Researcher: The surface this nanobody covers is a helical stretch of sialate O-acetylesterase from Edwardsiella tarda, together with nearby loops.

The target sequence is: MPCARGGSAFTQETWGLSSRTRCDGGRLSLGVATPLYQDLRDRTRAALRHNPDNRLLAVIWMQGEFDLTTAEYAHQPALFQAMVARFRADMADMAPQMAGGRADRVPWICGDTCAYWQTTYPRQYATIYGAYRHCPLPALHFVPLMYDAQGMATPSNAPADDPDNPAMHYYGAASRDASNWTTALRAAHFSAPARRSLIPERLVAAILRHAQLPAETTSG

The starting nanobody is: QVQLVESGGGLVQAGGSLRLSCAASGFTQDKNIIWWYRQAPGKEREWVAAIDIEFGLTWYADSVKGRFTISRDNAKNTVYLQMNSLKPEDTAVYYCNVAAADEDDELYFYWGQGTQVTVSA

Computed backbone of the complex, before any changes:
């Protein structure tokens, strides 16, 4: 498999330049060896240690879009599910602070993406988001976000201007320079109104439906 | 050095079975995932199955569920793909691959050379 240069389709480690030397190697944005996983694990543990009354209620997972663009997209479901299993193993010693009293009972709430990604990468979407939808791991739940209650596509950033704030471009003022190639055809992010309404409403409903609290002692 | 060598391909009649092997070396992690892919002439590479070494999790593409089984031999550092009820559309070169860190702790995908499976009608 040839190496992809400059693409968003794989994780590039620019430090040391060694990441560009393996033509048969590819990388995704996740996996247990990545700095992103280690940061997730370590920050979660730090938050729980900070106060023994803190509880991990749920994990909200809103990732997958860049992996759709890589030739190695089909690796993503196994990397994701192995990461979930590793996270649960890495939290097992903190079971009293896990919702439901066990790390494998803490729900992972995997959110859908907007219609742009399904339209642009339909087979890749079916693979990655289909695996979220049909994941065999316990306590993992998919939240549909692509369509509203009327069956219309949930609004996403269509043209460079946000319709709720016509003075703002897609990536804000700092991203509107000549190198910003965002166009009306690349409505790749849920709109600000959707992020204030349908998205959090459905994610919170899923959290409330699936989260459990650990048992509390009755003595003081 | 990470190396993967596939074997076990061949010619088989529809309805038959083959067992592919992926012999892996050069990585010391018990936390690896091994994938099987296939590529038929004129088609894009297609994912087939995967196994997580640490947790024993397995994954299958819809087109092969119920017919293919991925497994491992703990003693031989080898992953197997048992292919039953083979169909002509299973004809392809089959590749295994792994995500493994190199000496600089950089994660790469490494691929084997492939083994040909031909299923005759």
């Amino acid at each position: 498999m040839p190496c992809a240069r400059g693409g968003s389709a794989f994780t590039q480690e620019t430090w040391g330049l060694s990441s560009r030397t393996r033509c048969d190697g590819g990388r995704l944005s996740l996996g247990v060896a990545t700095p992103l996983y280690q940061d997730l694990r370590d920050r979660t543990r730090a938050a729980l240690r900070h106060n023994p009354d803190n509880r991990l209620l749920a994990v909200i997972w809103m990732q997958g879009e860049f992996d759709l663009t890589t030739a190695e997209y089909a690796h993503q479901p196994a990397l994701f599910q192995a990461m979930v299993a590793r996270f649960r193993a890495d939290m097992a010693d903190m079971a009293p602070q896990m919702a439901g009293g066990r790390a494998d009972r803490v729900p992972w709430i995997c959110g859908d993406t907007c219609a742009y990604w399904q339209t642009t990468y339909p087979r890749q979407y079916a693979t990655i988001y289909g695996a979220y939808r049909h994941c065999p791991l316990p306590a993992l739940h998919f939240v549909p976000l692509m369509y509203d209650a009327q069956g219309m596509a949930t609004p996403s950033n269509a043209p460079a201007d946000d319709p709720d704030n016509p003075a703002m471009h897609y990536y804000g003022a700092a991203s509107r320079d000549a190198s910003n190639w965002t166009t009306a055809l690349r409505a790749a992010h849920f709109s600000a109104p959707a992020r204030r309404s349908l998205i959090p409403e459905r994610l919170v409903a899923a959290i409330l439906r699936h989260a459990q609290l650990p048992a509390e002692t009755t003595s003081g | 050095q990470v190396q993967l060598v596939e074997s076990g391909g061949g010619l088989v009649q529809a309805g038959g079975s083959l067992r592919l092997s992926c012999a892996a070396s050069g990585f010391t992690q018990d936390k690896n995932i091994i994938w099987w892919y296939r590529q038929a002439p004129g088609k894009e590479r297609e994912w087939v199955a995967a196994i997580d070494i640490e947790f024993g999790l397995t994954w299958y593409a819809d087109s092969v569920k119920g017919r293919f089984t991925i497994s491992r031999d703990n003693a031989k550092n080898t992953v197997y793909l048992q292919m039953n009820s083979l169909k002509p559309e299973d004809t392809a070169v089959y590749y295994c691959n792994v995500a493994a860190a190199d000496e600089d702790d950089e994660l790469y995908f490494y691929w084997g050379q492939g083994t040909q499976v031909t299923v005759s009608a």

How do they meet?

Modeller: CDR1, CDR2 and part of the framework lie along the target helix from Ala74 to Ala89, while CDR3 reaches loops bearing the target's Arg22 and Arg27. Numbering is sequential along each chain, not by an antibody scheme. All structures and outcomes are computed, not measured, with binding changes reflecting how a structure prediction model rates each variant's interface.

Researcher: Could p.Tyr108Glu, in the binder's CDR3, boost predicted binding?

Modeller: Yes, it likely boosts binding. The tyrosine rests against target Arg22, whereas the glutamate lies along target Arg27 and forms a salt bridge with it. An acid plausibly suits this arginine-rich loop. The pose also shifts: binder Asp105 and Leu107 pick up target Pro35 and Leu79 respectively, while binder Trp47 and Phe109 leave target Ala74 and Leu28. This candidate becomes the running best.

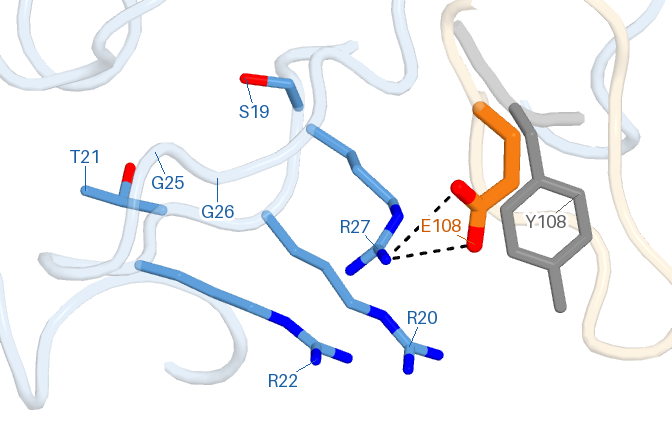
The site of p.Tyr108Glu, with the old side chain in gray, the new one in orange and target residues, including Arg20, Arg22 and Arg27, in blue. Only one of the repeated predictions is pictured each time, with dashes for its possible hydrogen bonds; the text goes by what most predictions agree on, which may be fewer bonds.

Researcher: Estimate whether p.Leu107Ile, next door, improves, impairs or maintains binding.

Modeller: It likely impairs binding. Leucine touches both Thr34 and Leu79 of the target, but isoleucine keeps only Thr34. Although binder Phe109 regains target Leu28, branching closer to the backbone seems to cost the reach needed to span loop and helix. Leucine stays.

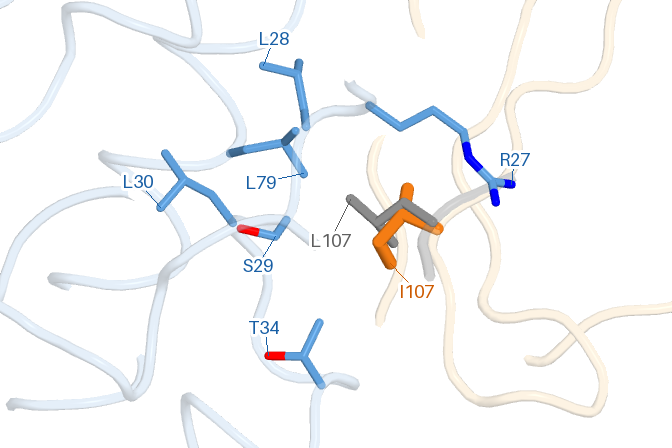
A close-up of p.Leu107Ile with target Leu28, Leu30, Thr34 and Leu79.

Researcher: I'm planning to introduce p.Asp105Gly, also in CDR3. What happens to binding?

Modeller: Predicted binding increases. Aspartate sits against target Pro35, while glycine only grazes Thr34 and Pro35. Binder Asn97 also stops packing against target His75, though their hydrogen bond remains. The gain is not explained by added contacts; perhaps it helps to remove a charge beside a nonpolar ring, or to let the loop bend more freely. The running best now carries Glu108 and Gly105.

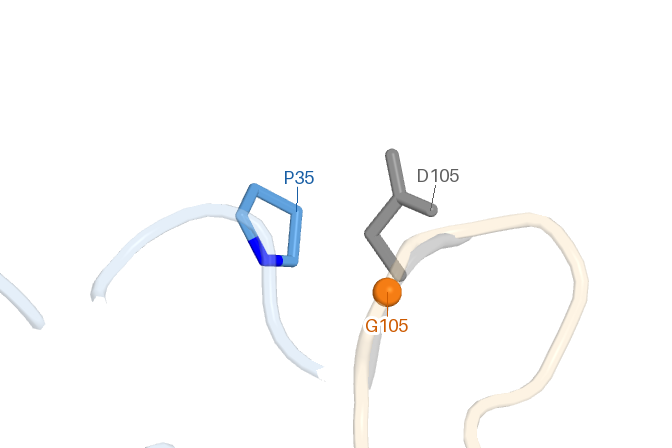
A close-up of p.Asp105Gly beside target Pro35.

Researcher: Could p.Gly105Tyr strengthen binding in the model?

Modeller: No, it likely weakens it. Tyrosine turns glycine's faint touch into packing against target Pro35, and binder Leu107 gains a backbone hydrogen bond with target Leu28. Since the candidate fares worse despite these additions, glycine's small size or flexibility may matter more. Glycine is kept.

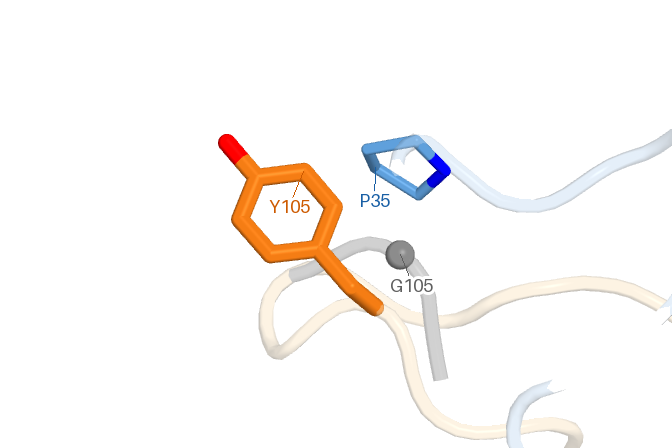
Target Pro35 shown with p.Gly105Tyr.

Researcher: Estimate the effect of p.Gly105Pro.

Modeller: It likely impairs binding. Proline meets target Leu36 instead of brushing Thr34 and Pro35. Binder Ala101 gains contact with target Thr34, and the Leu107 backbone bond appears again, but binder Glu106 loses its salt bridge to target Arg27. Proline's rigid backbone may hold the loop in a less suitable shape. The running best is unchanged.

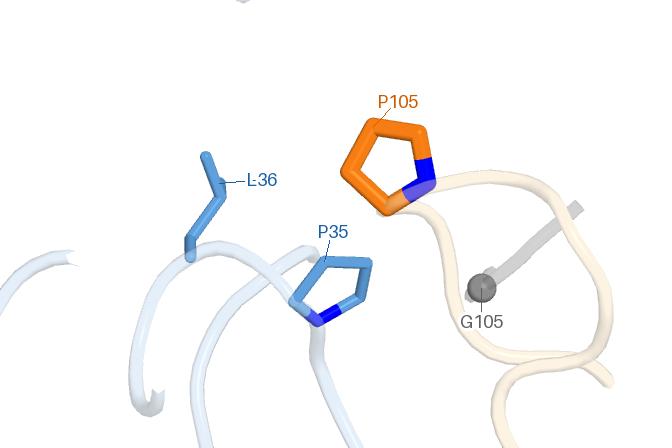
The substitution p.Gly105Pro with target Pro35 and Leu36.

Researcher: Suppose I introduce p.Phe109Glu, further along CDR3. What happens?

Modeller: Predicted binding decreases sharply. Phenylalanine lies against target Glu72 and His75, and glutamate trades both for a salt bridge with Arg27. Binder Trp47 gains contact with target Ala74 and His75, but other links go: binder Glu44 to target Arg123, binder Asn97 to His75, and binder Glu106's packing on Arg27. Another acid for that arginine apparently cannot replace a ring beside the histidine, so Phe109 remains.

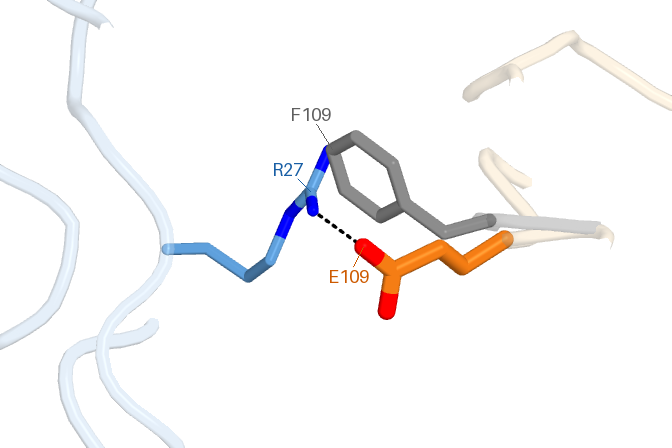
A view of p.Phe109Glu and target Arg27, with the old binder laid onto the new pose.

Researcher: Could p.Leu57Tyr, in CDR2, raise predicted affinity?

Modeller: No, it likely lowers it greatly. Leucine contacts target Leu137, and tyrosine keeps that contact while adding Ala85. The contacts alone don't explain the drop, though a broad, rigid ring may fit this nonpolar spot less comfortably. The substitution is not carried forward.

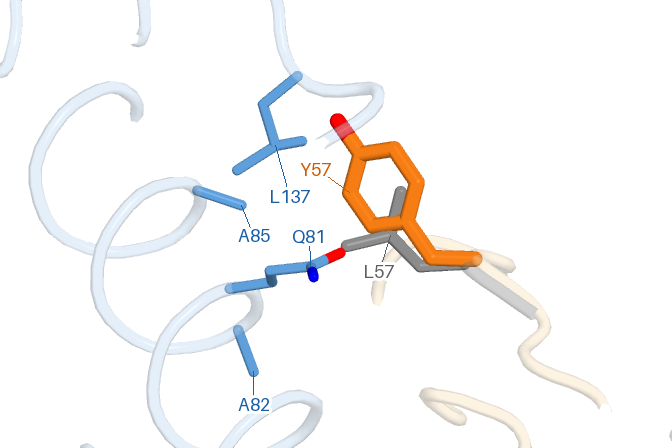
A close-up of p.Leu57Tyr with target Gln81, Ala82, Ala85 and Leu137.

Researcher: What is your estimate for p.Asn97Trp, at the base of CDR3?

Modeller: It likely impairs binding severely. Asparagine hydrogen-bonds to target His75, whereas tryptophan presses against His75 and Leu79 without that bond, and the pose moves. Binder Ile33 leaves target Ala78 and Leu79 for Val32, binder Trp35 swaps His75 for Ala82, and binder Asp52 gains a salt bridge with target Arg86. The lost bond and the displaced helix contacts may both contribute. Asn97 stays.

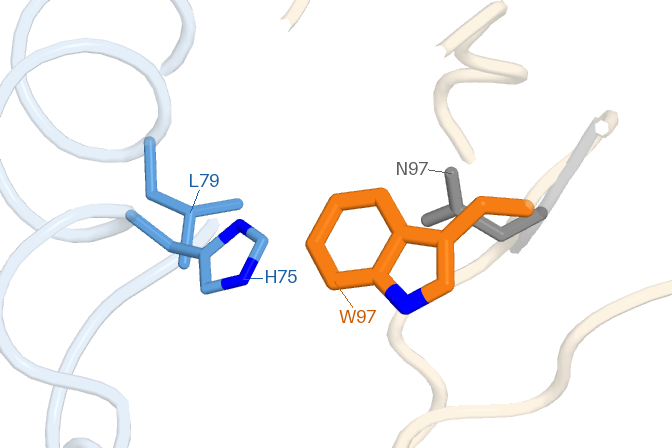
The substitution p.Asn97Trp with target His75 and Leu79, the old binder laid onto the new pose.

Researcher: I'm planning p.Lys31Gly in CDR1. What happens to binding?

Modeller: It is expected to decrease. Lysine lies against target Arg86, while glycine hardly reaches Arg86 or Val32. Both lysine and arginine are positive, but the packing of lysine's long carbon chain may outweigh their repulsion. The running best keeps Lys31.

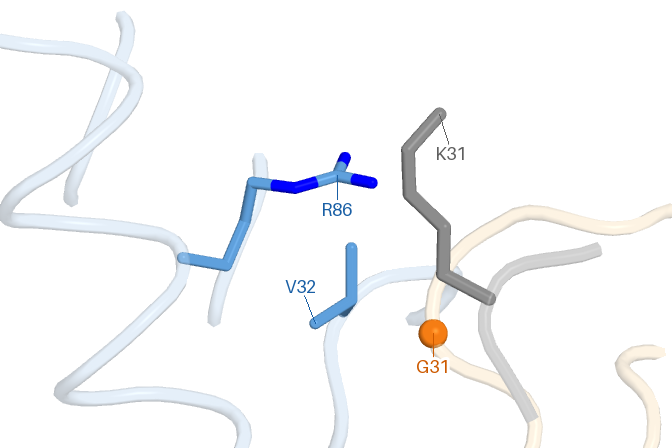
A close-up of p.Lys31Gly with target Val32 and Arg86.

Researcher: Could p.Trp35Leu, also in CDR1, improve modelled binding?

Modeller: No, it likely reduces binding by a wide margin. Tryptophan covers target His75, Ala78 and Leu79, whereas leucine only skims the latter two. The pose shifts, with binder Ile33 losing Ala78 and Leu79, and binder Phe55 losing target Ala85. New contacts from binder Ile33, Trp47 and Asp52, to target Val32, Ala78 and Arg86 respectively, do not compensate. The broad ring probably helps seat the nanobody on the helix, and it is retained.

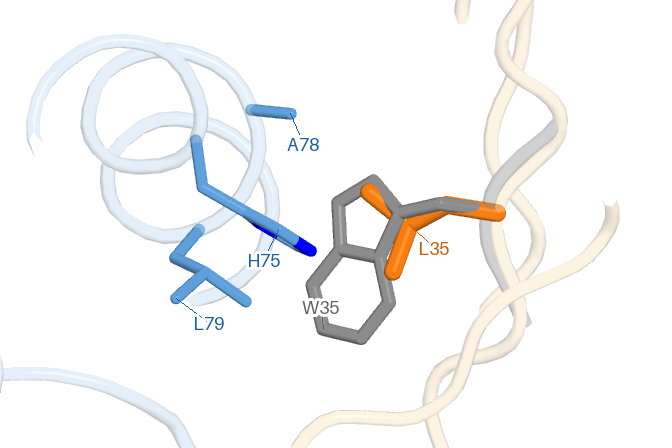
A view of p.Trp35Leu with target His75, Ala78 and Leu79, the old binder laid onto the new pose.

Researcher: Estimate whether p.Leu57Phe helps, hurts or makes no difference.

Modeller: It likely hurts binding a great deal. Like tyrosine, phenylalanine adds target Ala85 to leucine's contact with Leu137, and here binder Phe55 also loses target Ala89. Both aromatics fare much worse, which points to the ring's bulk or shape more than to tyrosine's hydroxyl. Leu57 stays.

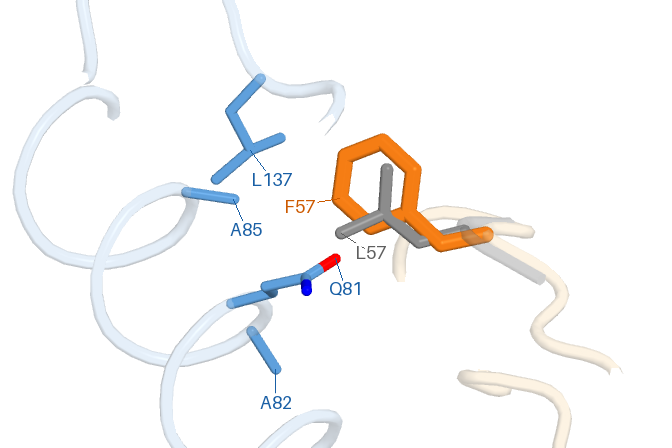
Target Gln81, Ala82, Ala85 and Leu137 shown with p.Leu57Phe.

Researcher: What happens if I introduce p.Asn97Leu?

Modeller: Predicted binding falls steeply. Leucine touches target His75 but cannot make asparagine's hydrogen bond, and binder Glu106 loses its salt bridge to target Arg27. Leucine is close to asparagine in size, so this result and the tryptophan's together suggest that the polar bond matters, beyond any question of bulk. The running best stands.

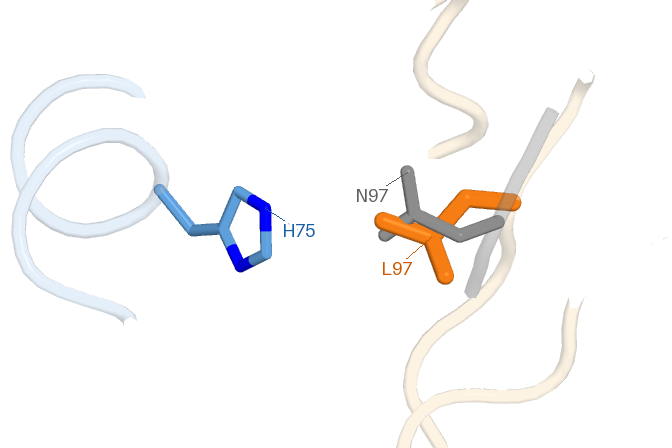
A close-up of p.Asn97Leu beside target His75.

Researcher: Could p.Phe55Glu, in CDR2, boost predicted binding?

Modeller: No, it likely reduces binding substantially. Phenylalanine spreads across target Ala85, Arg86 and Ala89. Glutamate makes only glancing contact with Arg86 and forms no salt bridge, although binder Leu107 gains the backbone bond to target Leu28. With alanines flanking the arginine, this patch seems to favor nonpolar cover over an opposite charge. Phe55 is kept.

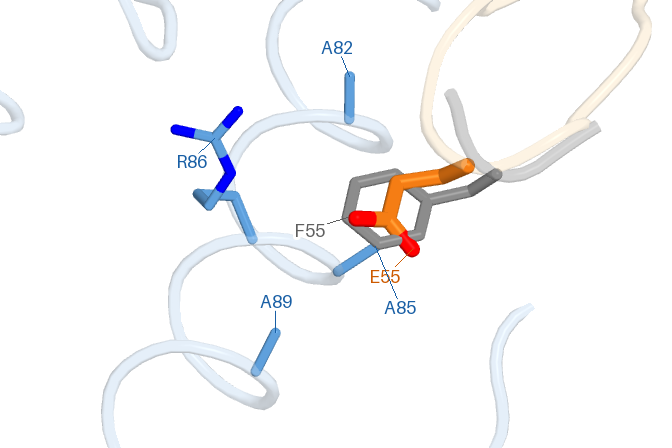
The substitution p.Phe55Glu with target Ala82, Ala85, Arg86 and Ala89.

Researcher: Estimate how p.Asp52Trp, in the same loop, affects binding.

Modeller: It likely impairs binding heavily. Aspartate only just touches target Ala82, and with tryptophan the prediction cannot place the binder reliably, so there are no new contacts to interpret. There may be too little room for so large a ring, but that is uncertain. Asp52 remains.

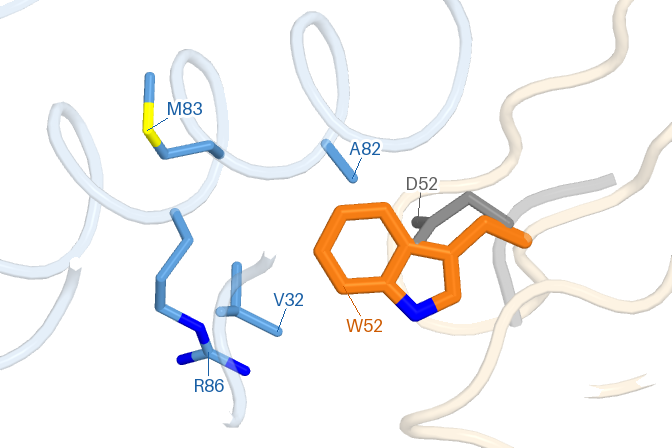
A close-up of p.Asp52Trp with target Val32, Ala82, Met83 and Arg86.

Researcher: I'm planning to introduce p.Gly105Leu. What happens to binding?

Modeller: It decreases in the prediction. Leucine settles against target Pro35, which glycine merely brushes, while binder Glu106 stops packing against target Arg27. Glycine thus does better than aspartate, tyrosine, proline and leucine, suggesting that this position serves the loop best by staying small and flexible. It stays glycine.

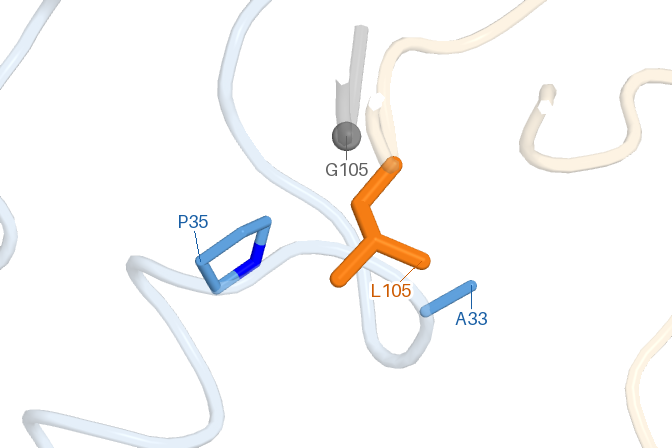
Target Ala33 and Pro35 shown with p.Gly105Leu.

Researcher: Which design is best overall?

Modeller: The one combining p.Tyr108Glu and p.Asp105Gly. It is predicted to bind far better than the start, with moderate confidence in the modelled interface.

Its sequence is: QVQLVESGGGLVQAGGSLRLSCAASGFTQDKNIIWWYRQAPGKEREWVAAIDIEFGLTWYADSVKGRFTISRDNAKNTVYLQMNSLKPEDTAVYYCNVAAADEDGELEFYWGQGTQVTVSA

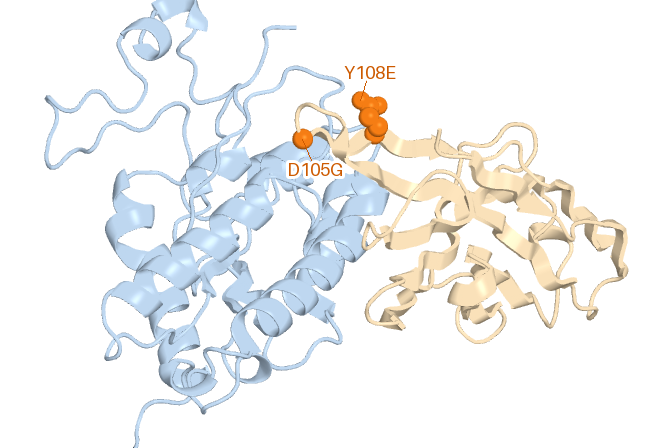
The whole final complex, with the target in pale blue, the binder in pale orange and the side chains that differ from the start as orange spheres.

Researcher: What does this target want from a binder?

Modeller: The predictions favor broad nonpolar cover on the helix: binder Trp35 over target His75, Ala78 and Leu79, Phe109 against Glu72 and His75, and Phe55 over Ala85 to Ala89. They also favor a small hydrogen-bonding side chain, Asn97, at His75, leucines at binder positions 57 and 107, and Lys31 over glycine. Binder Ile33, Tyr37, Trp59 and Trp111 add helix contacts, and Glu44 and Glu54 pair with target Arg123 and Arg86, though no candidate varies these.

At the target's loops, the predictions favor an acidic, flexible CDR3. Binder Asp102, Glu106 and Glu108 all form salt bridges with target Arg27, Glu106 also reaches Arg22, and glycine is preferred at 105. They argue against replacing the rings at 55 or 109 with acids, shrinking Trp35, making 97 nonpolar, and putting aromatic bulk at 57 or, less certainly, 52. An added contact or salt bridge is not in itself a sign of better predicted binding.